Designing a minibinder for an archaeal nascent polypeptide-associated complex protein

Our target is the nascent polypeptide-associated complex protein of Candidatus Woesearchaeota, or possibly one domain of it: MIPKINPRDMQKAMQRLGIKQEEIDAEEVIIKTSSKEIIIKEPQVLKVNMMGQDSFQISGKIQEKPILRITEEDIKTVMEQSDVSREKALKALEENNGDLAAAILSLKK

We start from this 67-residue minibinder: SPPRYTLVGVLAFTTKSGKRVRIYFLRNEETGELVYDVEVDSDDLTEEDEEAIEVAGQIVLDFLRRR

A model of the two together, with the target as the first chain:
């Protein structure tokens, strides 16, 4: 358990130590990776600068969206089951996040 | 049985004396209590280094507790 520091002493210590903090009022946070996007809804964001070194503490409701990897086999399956062109099959897969069943369903009338 | 902890934050920085510090913020899954644990690359921390770790730990703890 660390010692308790009162608020006035805390501010003075931060100034002396080169520590700054800022709460950022953000609508969302998006982390883009090579394979997915991580989306944080209703985030609470704290920026901490430690002696010129920035870091962030982030919390919120996490959603992940994979970057679509659509195989030739997936395209072929949609083409065969929905009797559509390759271009239509690919578009349906892209619009449905690579989900075969959803893509096929979306092509039904 | 030992309590289970969830890692809820990490703060990493280099002190003015050049020591690499990681502060791991942990929530006790049974009680909800927040604690932190400190990892440094050297045992040779200055008094200023130790104070910086304490201040940084408290800043983030206070932030995490407001949730």
């Amino acid at each position: 358990m660390i010692p308790k520091i009162n608020p006035r002493d805390m501010q003075k210590a931060m100034q002396r130590l080169g520590i700054k903090q800022e709460e950022i009022d953000a609508e969302e946070v998006i982390i883009k990776t090579s394979s997915k996007e991580i989306i944080i809804k209703e985030p609470q964001v704290l920026k901490v600068n430690m002696m010129g070194q920035d870091s962030f503490q982030i919390s919120g409701k996490i959603q992940e969206k994979p970057i679509l990897r659509i195989t030739e086999e997936d395209i072929k399956t949609v083409m065969e089951q929905s009797d559509v062109s390759r271009e239509k099959a690919l578009k349906a897969l892209e619009e449905n996040n690579g989900d075969l069943a959803a893509a096929i369903l979306s092509l039904k009338k | 049985s030992p309590p289970r902890y969830t890692l809820v934050g990490v703060l990493a920085f280099t002190t003015k004396s050049g020591k690499r510090v990681r502060i791991y913020f942990l929530r006790n899954e049974e009680t909800g209590e927040l604690v932190y644990d400190v990892e440094v690359d050297s045992d040779d921390l200055t008094e200023e280094d130790e104070e910086a770790i304490e201040v940084a730990g408290q800043i983030v703890l206070d932030f995490l507790r407001r949730r």

The site combines a helical patch, including target Met10, Met14 and Leu17, with strands carrying target Gln44, Leu46, Met50 and Gln57. The binder's first strand makes backbone hydrogen bonds to target Gln53 and Gln57, while its helix lies across both parts of the site.

Every verdict on binding comes from a predicted interface score, and the structures too are computed, not measured. Each variant is built on the best design so far, which we call the reference, and is compared with it.

We begin with Leu11Asn + Ala56Met + Val60Ser, which is far inferior by the score. In the reference, binder Leu11 on the strand and Ala56 on the helix both rest against target Met50, and binder Val60 meets target Gln57. The variant cannot be placed reliably. Making two nonpolar residues polar while enlarging a small one may spoil the fit, but we cannot single out a change.

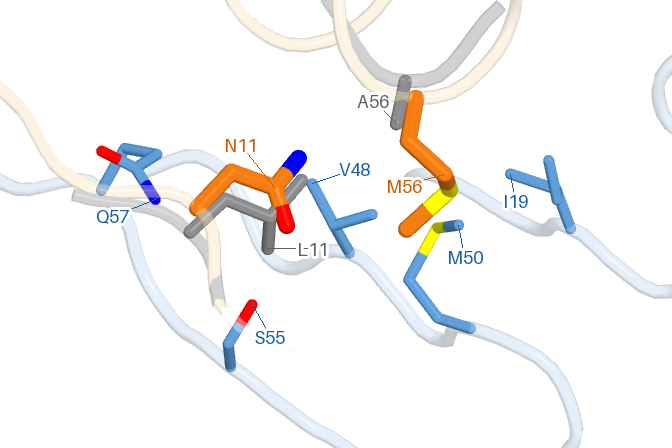
Leu11Asn and Ala56Met are laid onto the reference pose near target Val48, Met50 and Gln57, with old side chains gray, new ones orange and target residues blue. Here and below, any dashes link polar atoms that lie close in one sampled model; the text goes by what most predictions agree on, which may be fewer bonds.

Asp49Glu + Val55Leu + Gln58Arg, all in the helix, scores about level with the reference. Binder Leu55 gains target Ile2, Ala13 and Met14 but gives up Leu17. Binder position 58 trades packing against target Met10 for hydrogen bonds to the backbone of target Ile2 and Pro3, while position 49 has no lasting contact either way. The contacts shift without a predicted benefit, so the reference stays.

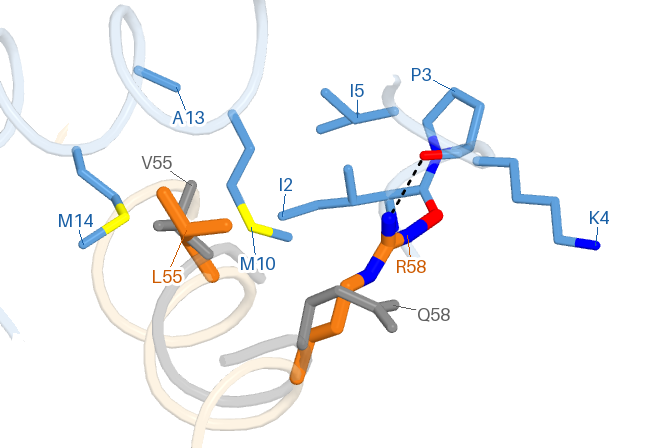
Val55Leu and Gln58Arg are shown with target Ile2, Pro3, Met10, Ala13 and Met14.

Phe13Met, on its own, is far inferior by the score. The binder's Phe13 extends from the first strand onto target Met50, and with methionine there no dependable pose emerges. Both side chains are hydrophobic, so the broad, rigid ring is probably what matters.

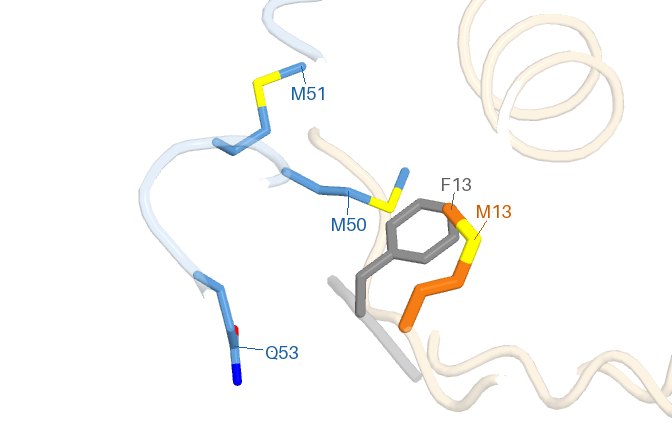
Phe13Met appears beside target Met50, Met51 and Gln53.

With Lys16His, the score hardly moves. This binder loop residue leans on target Met51 as either lysine or histidine, which suggests an undemanding contact. We keep lysine.

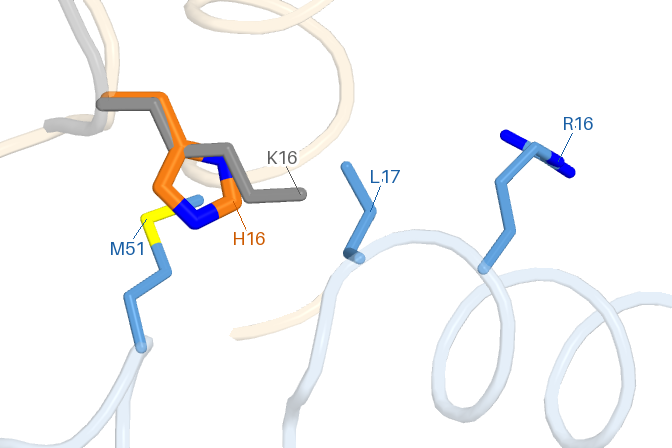
Lys16His is drawn with target Arg16, Leu17 and Met51.

Next is Gly9Phe, inferior by the score. Glycine in the binder's first strand only grazes target Gln57. The new ring packs against that residue, but binder Phe63 loses its own contact with it, and binder Leu11 leaves target Met50. The added bulk seems to displace its neighbors.

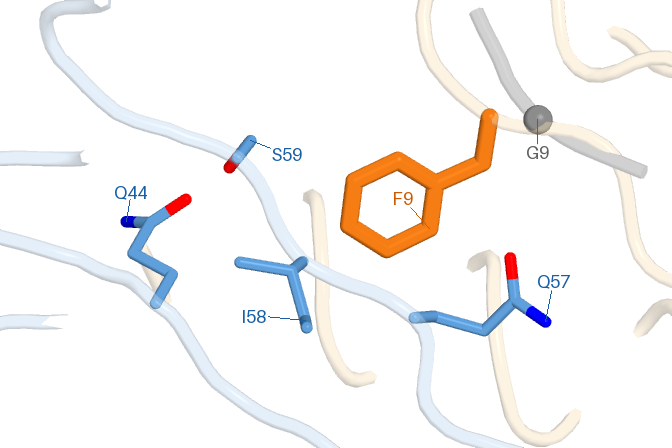
Gly9Phe is seen with target Gln44, Gln57, Ile58 and Ser59.

Glu51Asp + Ala52Ile + Arg67Met comes out inferior by the score. In the binder helix, Asp51 preserves the salt bridge to target Arg16, and Ile52 presses on target Leu17 and Met51, which alanine only brushed. At the binder's end, Met67 keeps target Gln44 and adds Ser59. Binder Glu48, however, loses target Leu17. Crowding there is one possible cause among these combined changes.

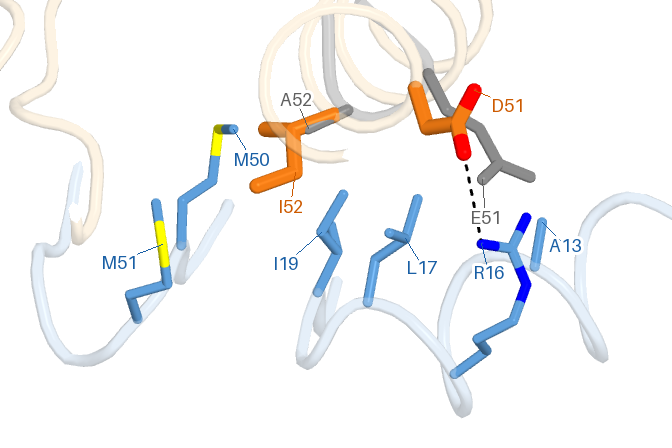
Ala52Ile and Glu51Asp are shown near target Arg16, Leu17, Met50 and Met51.

Glu33Asn, in the binder's third strand, is inferior by the score. Glutamate makes only glancing contact with target Met1, and asparagine has no steady partner. The contacts do not explain this result.

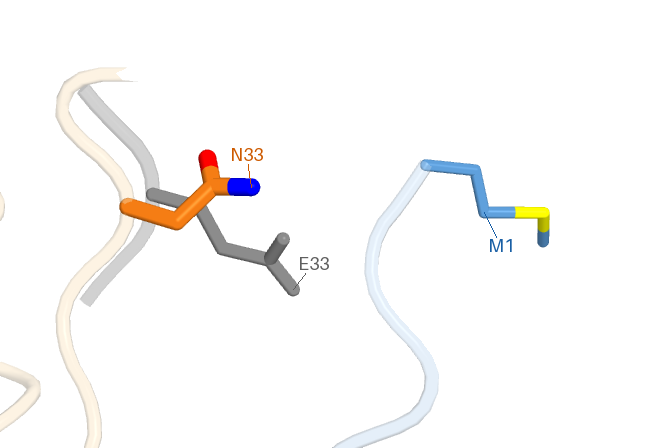
Glu33Asn is drawn with target Met1.

Phe63Trp is superior by the score and becomes the reference. Late in the binder helix, phenylalanine covers target Gln44, Val45, Leu46 and Gln57. Tryptophan retains all of these and also reaches target Glu23. Its larger flat ring plausibly covers this stretch of the target's strands more fully.

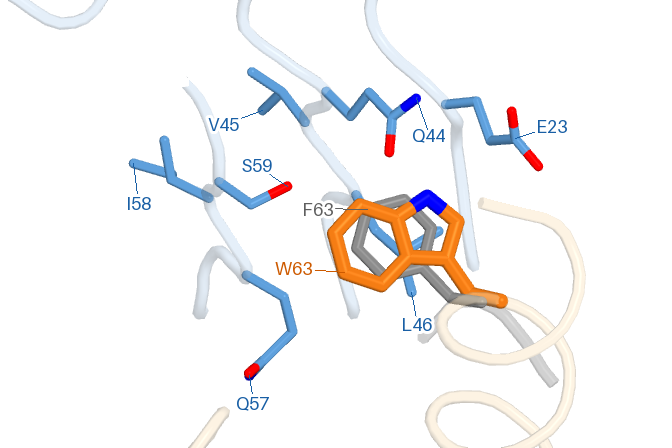
Phe63Trp appears among target Glu23, Gln44, Val45, Leu46 and Gln57.

Gln58Trp + Arg66Lys + Arg67Tyr is on a par with that reference by the score. Binder Trp58 keeps target Met10 and adds Pro3, and binder Lys66 maintains the salt bridge to target Glu23. Binder Tyr67 still lies against target Gln44, but lacks the hydrogen bonds that arginine now makes to target Gln44 and Ser59. The effects may cancel or each be small, and none of these changes is kept.

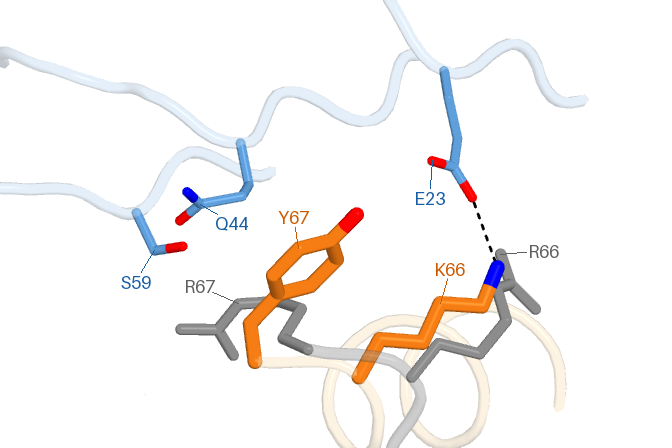
Arg67Tyr and Arg66Lys are shown with target Glu23, Gln44 and Ser59.

Arg67Gln proves superior by the score. The binder's last residue stays against target Gln44 while giving up its hydrogen bonds to target Gln44 and Ser59, so the contacts offer no clear reason for the gain. Perhaps a shorter, neutral side chain suits this polar edge. The reference now carries Trp63 and Gln67.

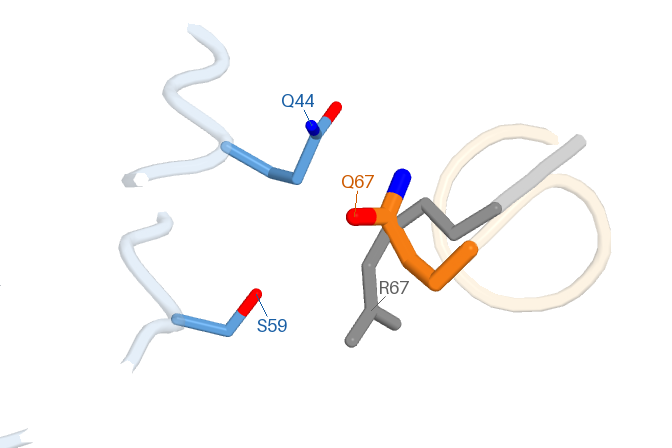
Arg67Gln is seen beside target Gln44 and Ser59.

Val10Ile + Ala52Met + Trp63Phe is far inferior by the score. Binder position 10 keeps its backbone bond to target Gln57, and binder Met52 settles on target Leu17 and Met51. Binder Phe63 no longer reaches target Glu23, and binder Leu11 loses target Val48 and Met50. Undoing the tryptophan probably contributes, although the other changes may as well.

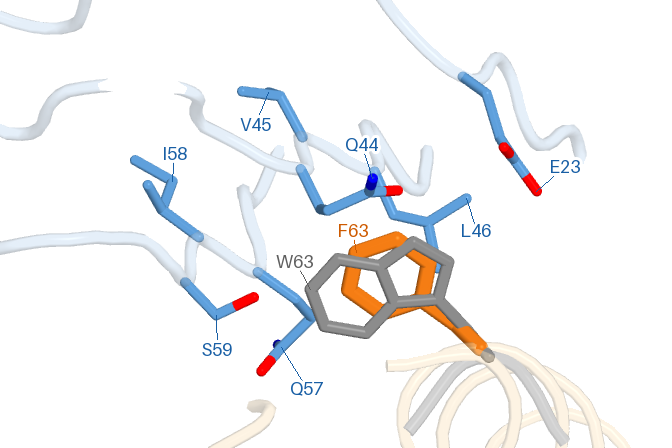
Trp63Phe is drawn with target Glu23, Gln44, Val45, Leu46 and Gln57.

Val60Tyr is inferior by the score, and by a wide margin. This binder helix position touches target Gln57 before and after, but binder Leu11 comes away from target Val48 and Met50. Tyrosine is probably too large for the space that valine fills.

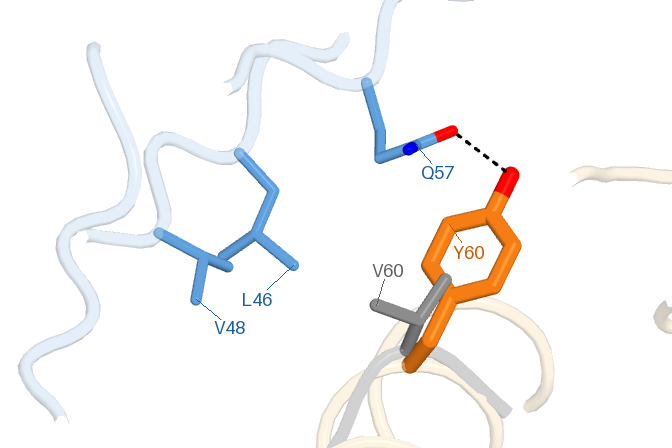
Val60Tyr appears with target Leu46, Val48 and Gln57.

Val55Pro leaves the design far inferior by the score. Valine sits midway along the binder helix against target Leu17 and Ile19, and the variant has no trustworthy pose. Proline lacks the backbone hydrogen that a helix needs, so it likely distorts this part of the binding surface.

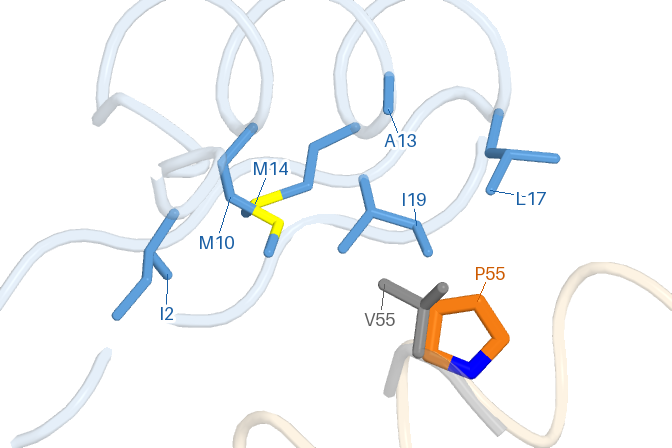
Val55Pro is shown among target Met10, Met14, Leu17 and Ile19.

Ala52Val + Gln58Glu + Gln67Arg is far inferior by the score. Binder Val52 now packs against target Leu17, binder Glu58 brings a charge to the existing contact with target Met10, and binder Arg67 recovers its hydrogen bonds to target Gln44 and Ser59. That reversal probably costs something. Notice, too, that all three variants enlarging binder Ala52 have lost, although none tests it alone.

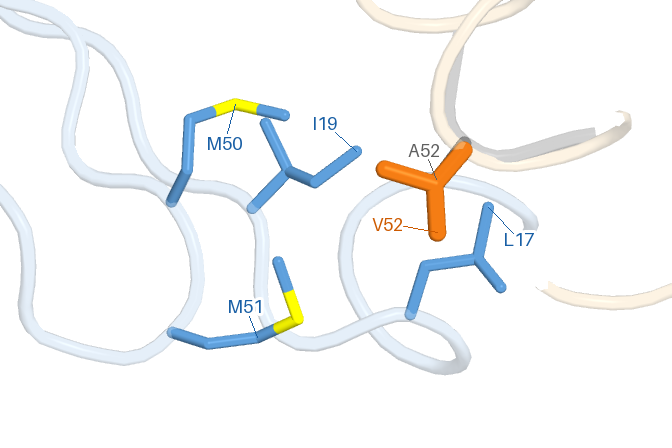
Ala52Val is seen with target Leu17, Ile19, Met50 and Met51.

Gly9Arg turns out inferior by the score. Where glycine hardly reached the target, arginine hydrogen bonds to target Gln57, Ser59 and the backbone of Ile58. Yet binder Val10 loses its backbone bond to target Gln57, and binder Leu11 loses its packing. As with phenylalanine here, a large side chain appears to gain contacts at the expense of the strand's fit.

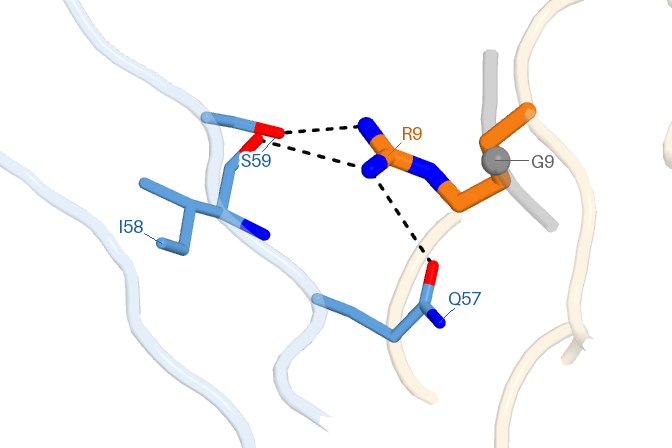
Gly9Arg is drawn beside target Gln57, Ile58 and Ser59.

Lys16Ala makes no real difference to the score. The shortened binder loop residue scarcely reaches target Met51, and binder Leu11 slips off target Met50. Lysine's packing seems to contribute little, and the reference stands.

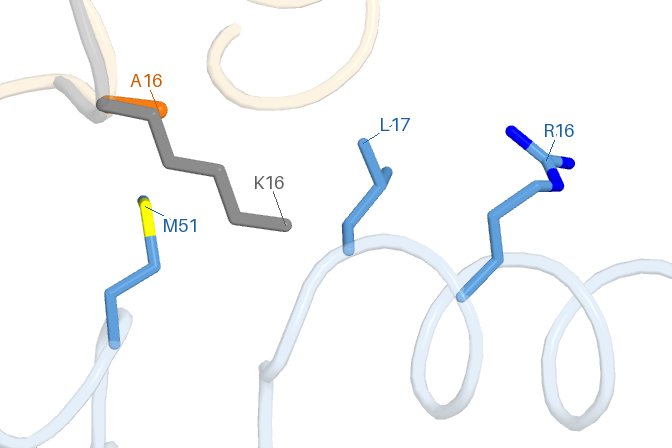
Lys16Ala appears with target Arg16, Leu17 and Met51.

Arg66His roughly ties with the reference and is not kept. The binder helix loses its salt bridge to target Glu23, while binder Tyr36 and Val55 pick up target Ile2 and Met10, respectively. The bridge looks dispensable, or is compensated. Binder Leu11 also loses its packing here, so that loss alone cannot account for the earlier declines.

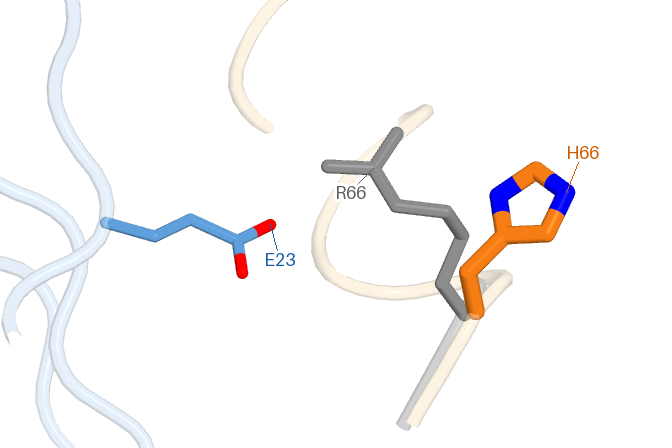
Arg66His is shown with target Glu23.

Ala12Pro + Lys16Arg + Gly57Ala is superior by the score, and all three changes are kept. The binder's Arg16 retains target Met51, adds packing against target Leu17, and hydrogen bonds to the backbone of target Arg16 and Leu17. Arginine is well suited to the carbonyls exposed at the end of a helix. Binder Pro12 now just brushes target Ser55, and binder Ala57, like the glycine before it, has no steady contact but may stabilize its own helix. The arginine offers the most visible explanation, but no variant isolates it.

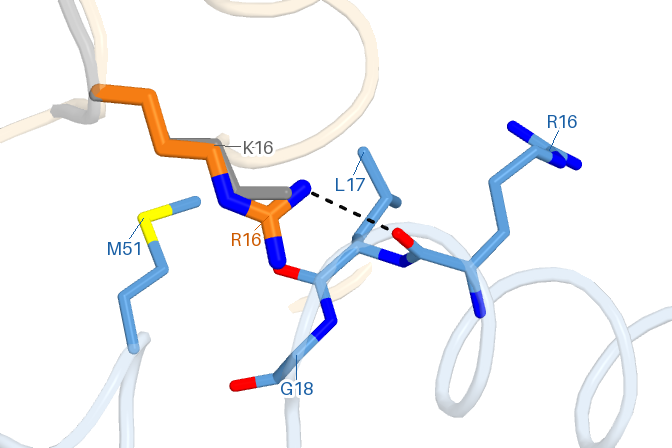
Lys16Arg is drawn with target Arg16, Leu17, Gly18 and Met51.

The best design overall carries Ala12Pro + Lys16Arg + Gly57Ala + Phe63Trp + Arg67Gln. It is far superior to the start by the score, and its interface is predicted with confidence. Its sequence is: SPPRYTLVGVLPFTTRSGKRVRIYFLRNEETGELVYDVEVDSDDLTEEDEEAIEVAAQIVLDWLRRQ

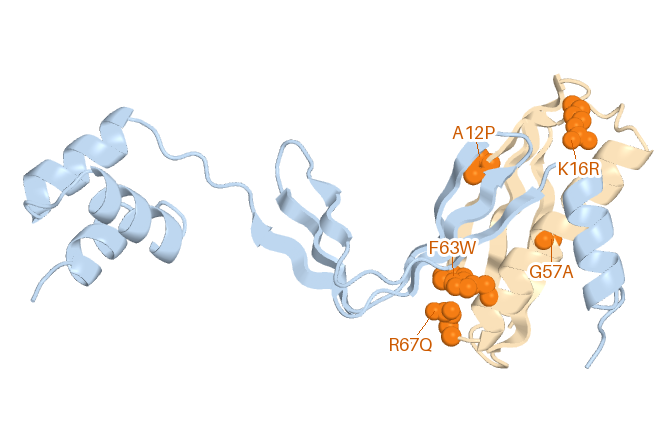
The whole final complex shows the target in pale blue and the binder in pale orange, with side chains that differ from the start as orange spheres.

So what does this target want? The predictions favor a binder strand whose Val10 and Thr14 make backbone hydrogen bonds to target Gln57 and Gln53, with an aromatic Phe13 joining nonpolar Leu11 and Ala56 around target Met50. Along the binder helix, they favor aliphatic residues at 55 and 59 against target Ile19 and Met14, a compact valine at 60, and tryptophan at 63 spanning target Glu23, Gln44, Leu46 and Gln57.

At the edges, they favor glutamine over arginine at binder position 67 and, in company with Pro12 and Ala57, arginine at 16. An acidic binder residue at 51 pairs with target Arg16, while position 66 looks tolerant. They disfavor bulk at binder positions 9 and 60, and possibly 52, as well as methionine at 13, asparagine at 33 and proline in the middle of the helix. Extra contacts alone are a poor guide to predicted binding at this site.